# Editing a nanobody against UbiX

A loop proline, flanked in the sequence by leucines and a glutamate, is the landmark of this site on the bacterial flavin prenyltransferase UbiX. All structures and binding effects described here come from computation rather than experiment.

Target sequence: MERSDQPVVVAVTGASGSVYGRRVVTALLSLGHPVHLVFSEAGLATWRHELGEVFEPGSLAPGELRRLLVVHRVDDLFAPIASGSFPHRGMVVAPCSTRTLAAVAGGLSSNLITRAADVCLKERRSLVLVVRETPLSAVHLENMLTVTRAGAMVLPACPGFYHRPRTVDEMVGFVAARALDHVVPGHGLGTVWNPAPAAATAGNVFE

Starting nanobody: DVQLVESGGGLVQPGGSLRLSCAASESILRWYAMAWYRQGPGEQRELVAVILLTGRTFYADSVKGRFTISRDNAKNMVYLLMSNLRPEDTAVYYCNRDPSSPWGQGTQVTVSS

Predicted complex (target, then binder):
Amino acid sequence: MERSDQPVVVAVTGASGSVYGRRVVTALLSLGHPVHLVFSEAGLATWRHELGEVFEPGSLAPGELRRLLVVHRVDDLFAPIASGSFPHRGMVVAPCSTRTLAAVAGGLSSNLITRAADVCLKERRSLVLVVRETPLSAVHLENMLTVTRAGAMVLPACPGFYHRPRTVDEMVGFVAARALDHVVPGHGLGTVWNPAPAAATAGNVFE
Amino acid sequence: DVQLVESGGGLVQPGGSLRLSCAASESILRWYAMAWYRQGPGEQRELVAVILLTGRTFYADSVKGRFTISRDNAKNMVYLLMSNLRPEDTAVYYCNRDPSSPWGQGTQVTVSS
């Protein structure tokens, strides 16, 4: 329970799906995990457009949990997450734009987001890219394969329907929980495939 | 979208106890840490207690040892058990997931001798 002192790195980039980034950050904070958060400029603009609000760090969790959140500027290459010597549990890019995907695939560490992602790859830490784009070009697919071979997890923003979602919030939660599986395993938020035990279903449940 | 309804307040003598309840209209509480806040007459709203998804809790110094926050995610409920109440605890009590979310009407707690 007290193993939450290592942070998770979260980046929000300019693909549609700012709600995925918001859910990942709010879930991590609500689980008591420190978060280092970076927006690309396009990510901030998309956040404002899609969510109807300017990003405010204080609006993501109850006041006591605000101490867990550190926000970095995308151009601050002296931030701790730019260094492999800074320990953390891994990184989630949610949403991940095709530009950020391409930069990671090409090893182009020109800003804090792509530098932190490159650090994850070289240090063999979890890197989850919640890619959102449809349809996909051959270039996008090739870049996804490249980052997968380099050790990243490509996790497209493709919610499942096994849990019979009734709200957008439930669909967003599906994707967020899958991303969290790879940085804070055992979080307990996801939809688990859990068929009824054969003995229980055979007993007398045919109504 | 999500509606939070506080209940369980009332008039109680100093030293008494009350149990507040917070009901969500949807089963989304399992995604969020939840908190109780209170606002006394002419005062700003202040944080009282927080409960994480893990069950870990935090309390304002003024209520530590006297109040207990708990949650039941299966029932979409958050609770605040208040013991050894003092006149200073007189306030409207609110639950919420974060300060930017819409506030409920709250539930009044009055502690008077």

Numbering runs sequentially along each chain, with no antibody scheme. At the start, the binder's CDR2 and CDR3 lie around that proline, target P62, while its CDR1 residue W31 rests against target R23, G173, A177 and L189. Each mutant is compared with the parent sequence, the best design up to that point. All edits are in the binder.

## F to L at position 58, D to Y at position 98

What comes of a smaller CDR2 side chain and an aromatic ring in CDR3? This mutant is predicted to bind better and becomes the parent sequence. Binder D98 touched target S59 and A61. In a shifted pose, Y98 reaches target T26, L29, P62 and L65 and hydrogen-bonds to the L60 backbone. That largely nonpolar patch plausibly suits a ring, though binder L58 may also contribute by adding target L65 to its E64 contact.

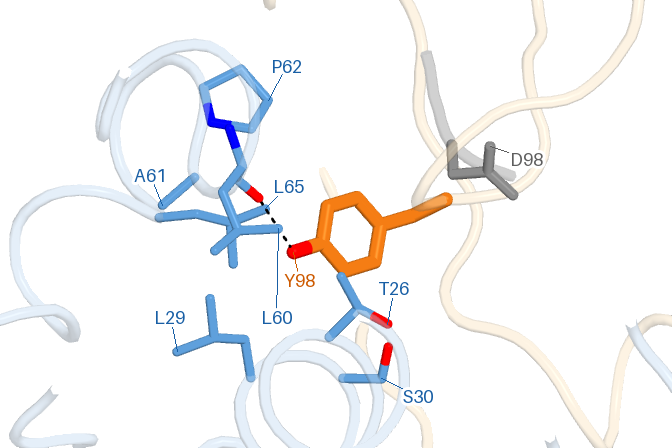
D to Y at position 98 near target T26, L29, P62 and L65, with the old side chain gray, the new one orange and the target's residues blue. In every panel, a dashed line is a polar contact in that particular model; only those that persist from model to model count as bonds in the text.

## L to I at position 52, Y to W at 59, Y to T at 98

How do two CDR2 edits combine with a small residue in CDR3? They are predicted to be strongly deleterious, and no reliable complex emerges. Threonine probably cannot span the patch that binder Y98 covered, but isoleucine may also disturb binder L52's contact with target S30.

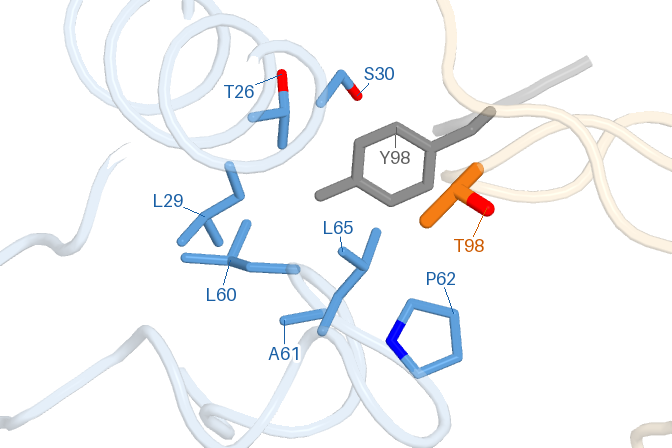
Y to T at position 98, with target T26, L29, P62 and L65.

## Y to F at position 32, Y to N at 98, S to R at 100

What if CDR3 turns more polar while CDR1 loses a hydroxyl? The change is predicted to be neutral, so the parent sequence stays. As the pose shifts, binder N98 leaves the nonpolar patch and hydrogen-bonds to the target S59 backbone. Binder R100 forms a salt bridge with target E56, and binder F32 meets target T26. Gains and losses may cancel.

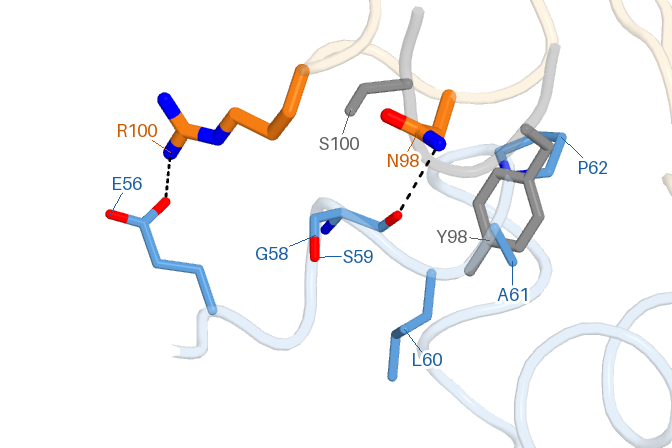
Y to N at position 98 and S to R at 100, near target E56, S59 and A61.

## Y to N at position 98, P to E at 99, S to R at 100

How does a run of three polar CDR3 residues fare? It is predicted to strengthen binding, giving a new parent sequence. The pose shifts, and binder N98 and R100 again engage target S59 and E56. Where binder P99 touched target T26, E99 lies against P62 and hydrogen-bonds to the G63 backbone. The glutamate may explain the advantage over the previous mutant, although the two also differ at position 32.

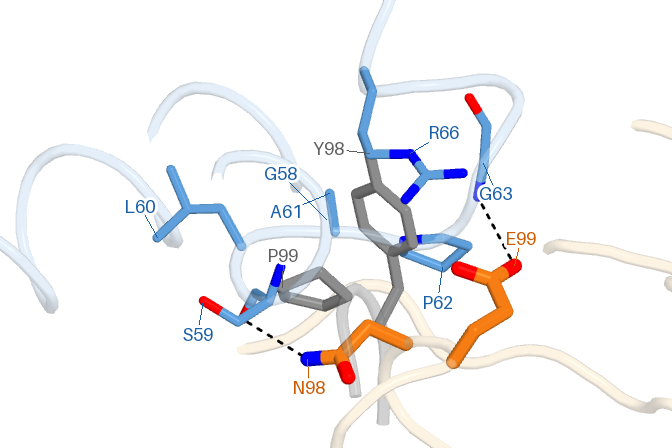
Y to N at position 98 and P to E at 99, near target S59, P62 and G63.

## Y to N at position 32, A to P at 35

What do an amide and a proline do in CDR1? The mutant is predicted to bind far worse, with no dependable placement. Binder Y32 lay against target T26, and binder A35 against target P62. Asparagine offers less packing surface, and proline could distort the strand.

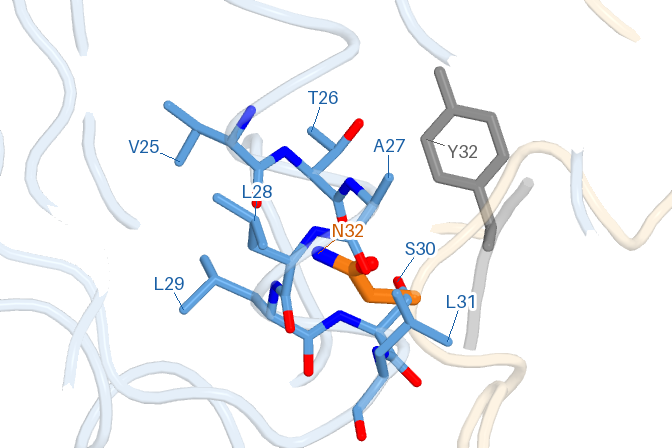
Y to N at position 32, near target T26 and S30.

## R to Y at position 30, L to Y at 58, R to T at 97, E to G at 99

What follows from editing all three loops? Binding is predicted to weaken sharply. The pose moves, with binder Y30 lying along target G190 to V192 and binder Y58 meeting target E64. Binder T97 has no steady partner, G99 loses the glutamate's hydrogen bond, and A35 and V50 both leave target P62. Losing that cluster may outweigh the new contacts.

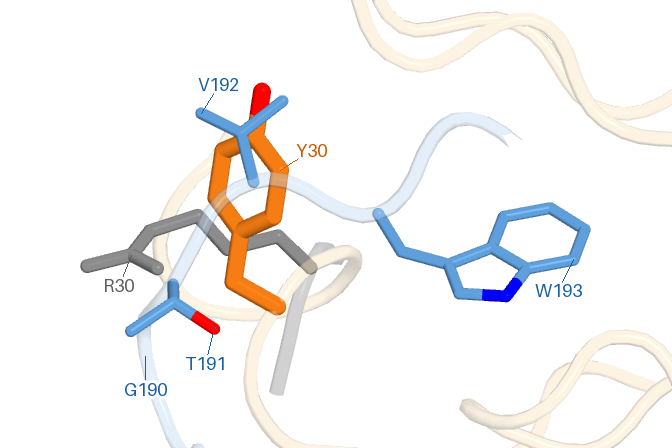
R to Y at position 30, beside target G190, T191 and V192.

## R to K at position 56, R to S at 100

What happens when arginines in CDR2 and CDR3 are replaced? The edits are predicted to be tolerated, without displacing the parent sequence. Neither residue at binder position 56 holds a steady contact. Binder S100 still touches target S59 but loses the salt bridge to E56, suggesting that this bridge adds little.

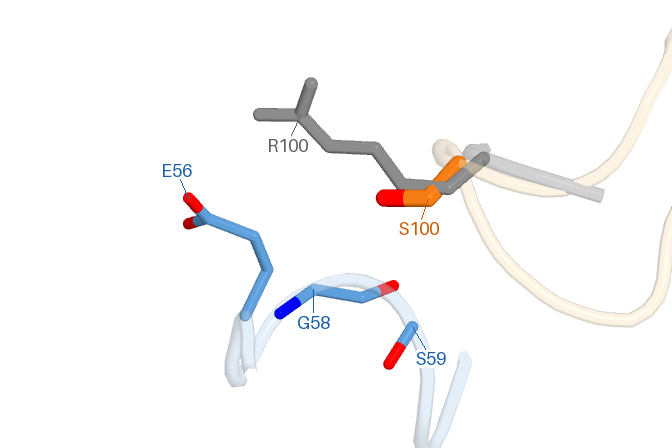
R to S at position 100, with target E56, G58 and S59.

## N to D at position 98, E to P at 99, R to S at 100

What about restoring the starting CDR3? This is predicted to weaken binding. Binder D98 and P99 lack the hydrogen bonds to the backbones of target S59 and G63. Since S100 was tolerated in the previous mutant, positions 98 and 99 are the likelier cause.

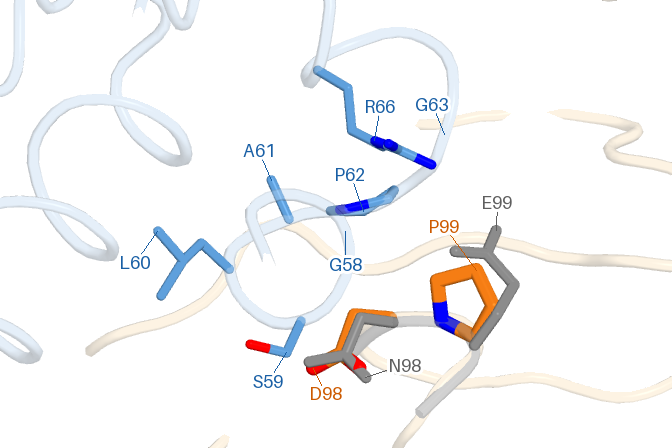
N to D at position 98 and E to P at 99, near target S59, P62 and G63.

## A to P at position 33, N to D at 98, R to S at 100

How does a CDR1 proline combine with two of those reversions? The combination is predicted to be very damaging. Binder P33 touches more of the target, including P62 and L65, but loses alanine's backbone hydrogen bond to target S30. The bonds from binder positions 98 and 99 also vanish, and binder R97 nears the like charge of target R22. Extra packing apparently cannot compensate.

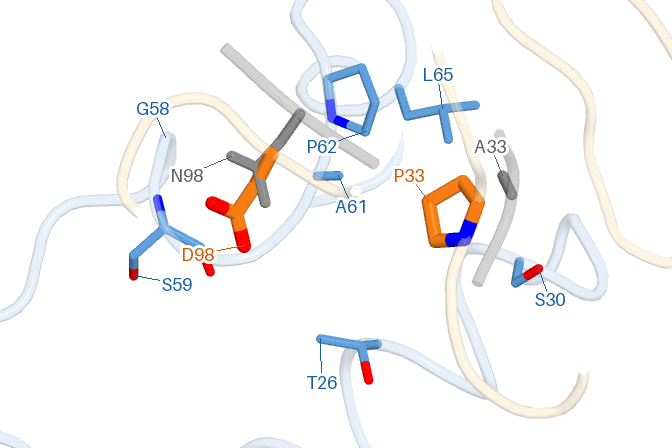
N to D at position 98 and A to P at 33, near target S30, S59 and P62.

## Y to F at position 32, V to N at 50

What if CDR1 sheds a hydroxyl and CDR2 gains an amide? Much weaker binding is predicted. Binder F32 only grazes the target, while N50 gives up valine's contact with target P62, as does binder A35. F32 appeared earlier in a neutral mutant, so suspicion falls on putting a polar group beside the nonpolar proline.

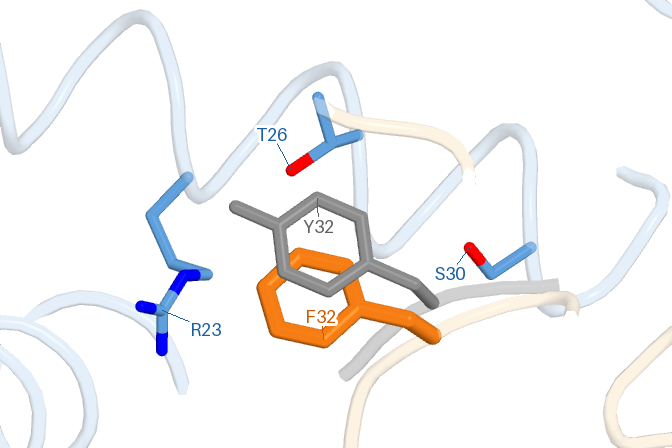
Y to F at position 32, with target R23, T26 and S30.

## W to F at position 31, L to F at 52, R to K at 97, E to Y at 99

How do three aromatic replacements and a lysine fare? They are predicted to be highly deleterious, leaving the binding mode unresolved. Binder W31 covered target R23, A27, G173, A176, A177 and L189, a surface phenylalanine may underfill. The contacts of binder L52 with target L65 and binder E99 with target G63 are also at stake, so the cause is uncertain.

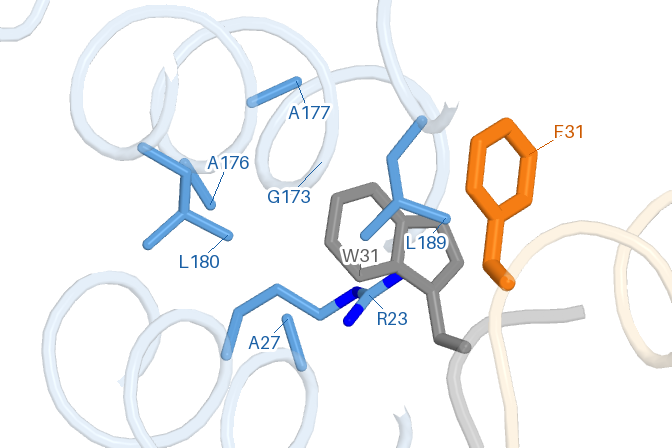
W to F at position 31, among target R23, A27, A177 and L189.

## S to K at position 27, E to Y at 99

What do a CDR1 lysine and a CDR3 tyrosine bring? The pair is predicted to weaken binding greatly, and no trustworthy pose is found. Binder S27 had no steady contact, whereas E99 engaged target P62 and G63. That points toward the tyrosine, though the added positive charge may matter too.

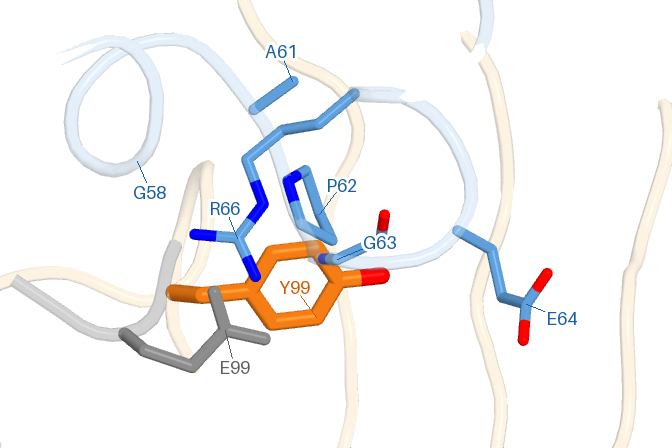
E to Y at position 99, near target P62, G63 and E64.

## Y to H at position 32, V to Y at 50, L to F at 52, E to D at 99

What happens with bulkier CDR2 residues, a CDR1 histidine and a shorter CDR3 acid? This mutant is predicted to bind much worse. Binder Y50 trades target P62 for L65, and binder F52 spreads onto target S30, G32 and L68. Binder H32 scarcely reaches the target, while D99 and N98 lose their hydrogen bonds. The larger rings may prevent close seating around target P62.

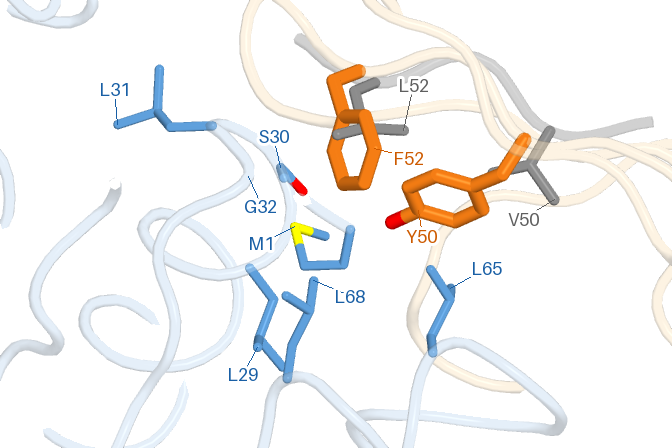
L to F at position 52 and V to Y at 50, near target S30, G32, L65 and L68.

## R to S at position 30, Y to F at 32, L to F at 58, N to L at 98

What does a serine do alongside three nonpolar replacements? The set is predicted to be advantageous and becomes the parent sequence. Binder L98 leaves target S59 for T26, L29, P62 and L65, the patch that Y98 once covered. Binder S30 pairs backbones with target G190, binder F32 moves from target T26 to R23, and binder F58 settles against target E64 and L65.

The shifted pose also brings binder E99 into salt bridges with target R22 and R23. Nonpolar packing and charge pairing probably both help, but no edit is tested alone.

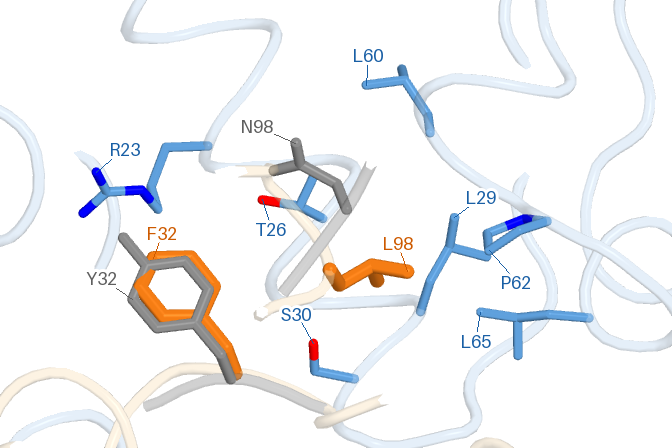
N to L at position 98 and Y to F at 32, near target R23, T26, L29, P62 and L65.

## S to I at position 30, L to W at 53, E to H at 99

What follows from a larger residue in each loop? The edits are predicted to be severely damaging, and the complex cannot be modelled with confidence. Histidine removes the negative charge facing target R22 and R23. The added bulk could also disturb the backbone bonds from binder position 30 to target G190 and binder position 53 to target S30.

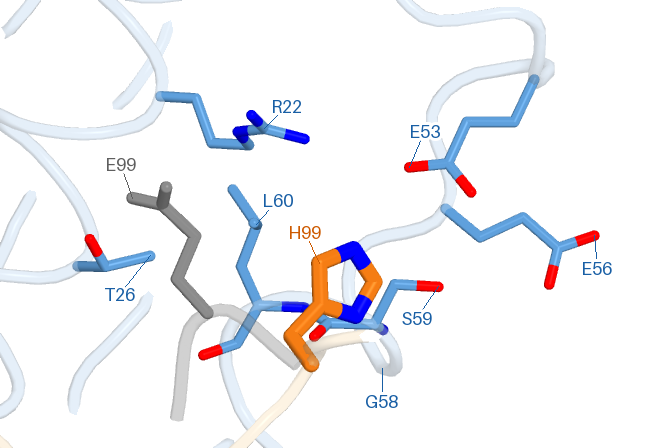
E to H at position 99, with target R22 and T26.

## L to A at position 52, L to F at 53, E to K at 99

How do resized CDR2 leucines combine with a CDR3 charge reversal? Far poorer binding is predicted, with no clear pose. Binder K99 would face two target arginines, making repulsion plausible. Binder L52 made only light contact, but L53 fitted against target S30 and L31, where a ring may sit poorly.

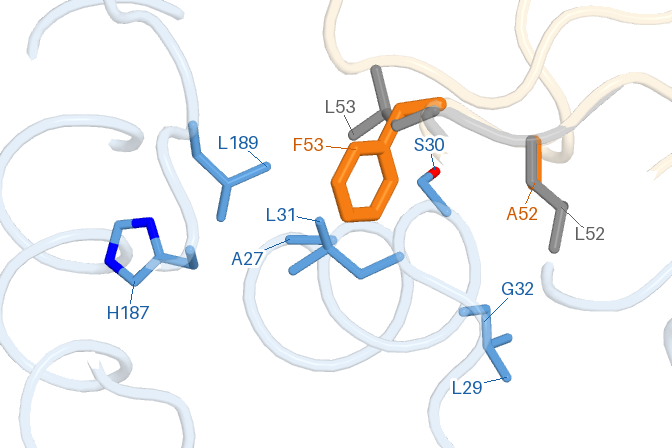
L to F at position 53 and L to A at 52, near target S30, L31 and G32.

## S to D at position 30, W to F at 31, L to I at 53, T to D at 54

What do two aspartates and two conservative edits do across CDR1 and CDR2? They are predicted to be strongly deleterious. In a shifted pose, binder D30 loses target G190, and binder F31 keeps only L189 of tryptophan's partners while adding V192. Binder I53 preserves leucine's contacts and D54 stays peripheral, so the damage probably arises in CDR1.

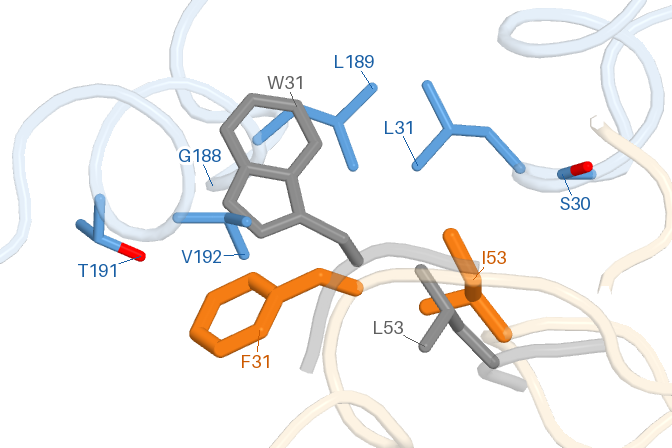
W to F at position 31 and L to I at 53, near target S30, L31, L189 and V192.

## L to S at position 53, Y to N at 59, E to Y at 99

What if CDR2 takes small polar residues and CDR3 a ring? The mutant is predicted to bind far worse, and its placement is uncertain. Binder Y59 only brushed target E64. More likely costs are leucine's packing against target L31 and glutamate's salt bridges to target R22 and R23.

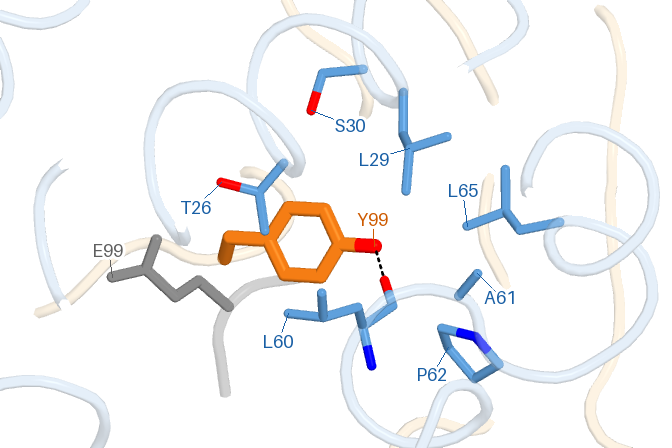
E to Y at position 99, with target T26, L29 and P62.

## What this target wants

The best design carries S30, F32, L98, E99 and R100 as its differences from the start. It is predicted to bind far better than the starting nanobody, with a confidently modelled interface.

Final nanobody: DVQLVESGGGLVQPGGSLRLSCAASESILSWFAMAWYRQGPGEQRELVAVILLTGRTFYADSVKGRFTISRDNAKNMVYLLMSNLRPEDTAVYYCNRLERSPWGQGTQVTVSS

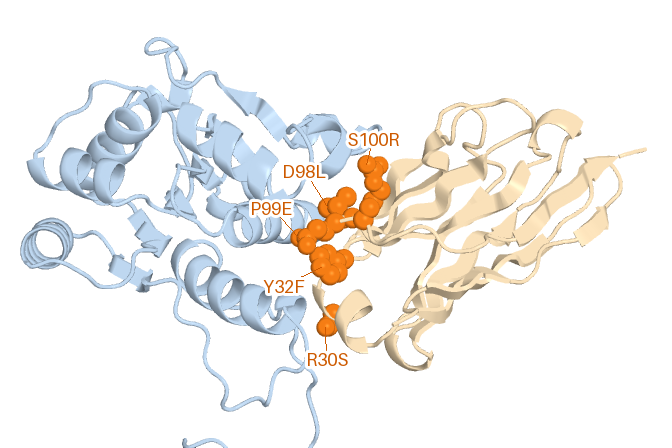
The final complex, with the target pale blue, the binder pale orange and side chains that differ from the start as orange spheres.

The predictions favor a sizeable hydrophobic residue at binder position 98, against target T26, L29, P62 and L65, although asparagine serves in another pose. At binder position 99 they favor glutamate, which ends up paired with target R22 and R23. Every mutant that replaces it is predicted to bind worse.

They also favor keeping binder W31 for the broad surface around target A27, A177 and L189, with F32 against target R23 and F58 against target E64 and L65. Binder S30 supplies a backbone bond to target G190, while binder A33 and L53 supply backbone bonds to target S30. Positions 56 and 100 appear more forgiving.

The predictions argue against prolines at binder positions 33 and 35, polar or bulky replacements at 50, a smaller ring at 31 and loss of the acid at 99. Because every mutant combines several edits, these preferences remain inferences about each position.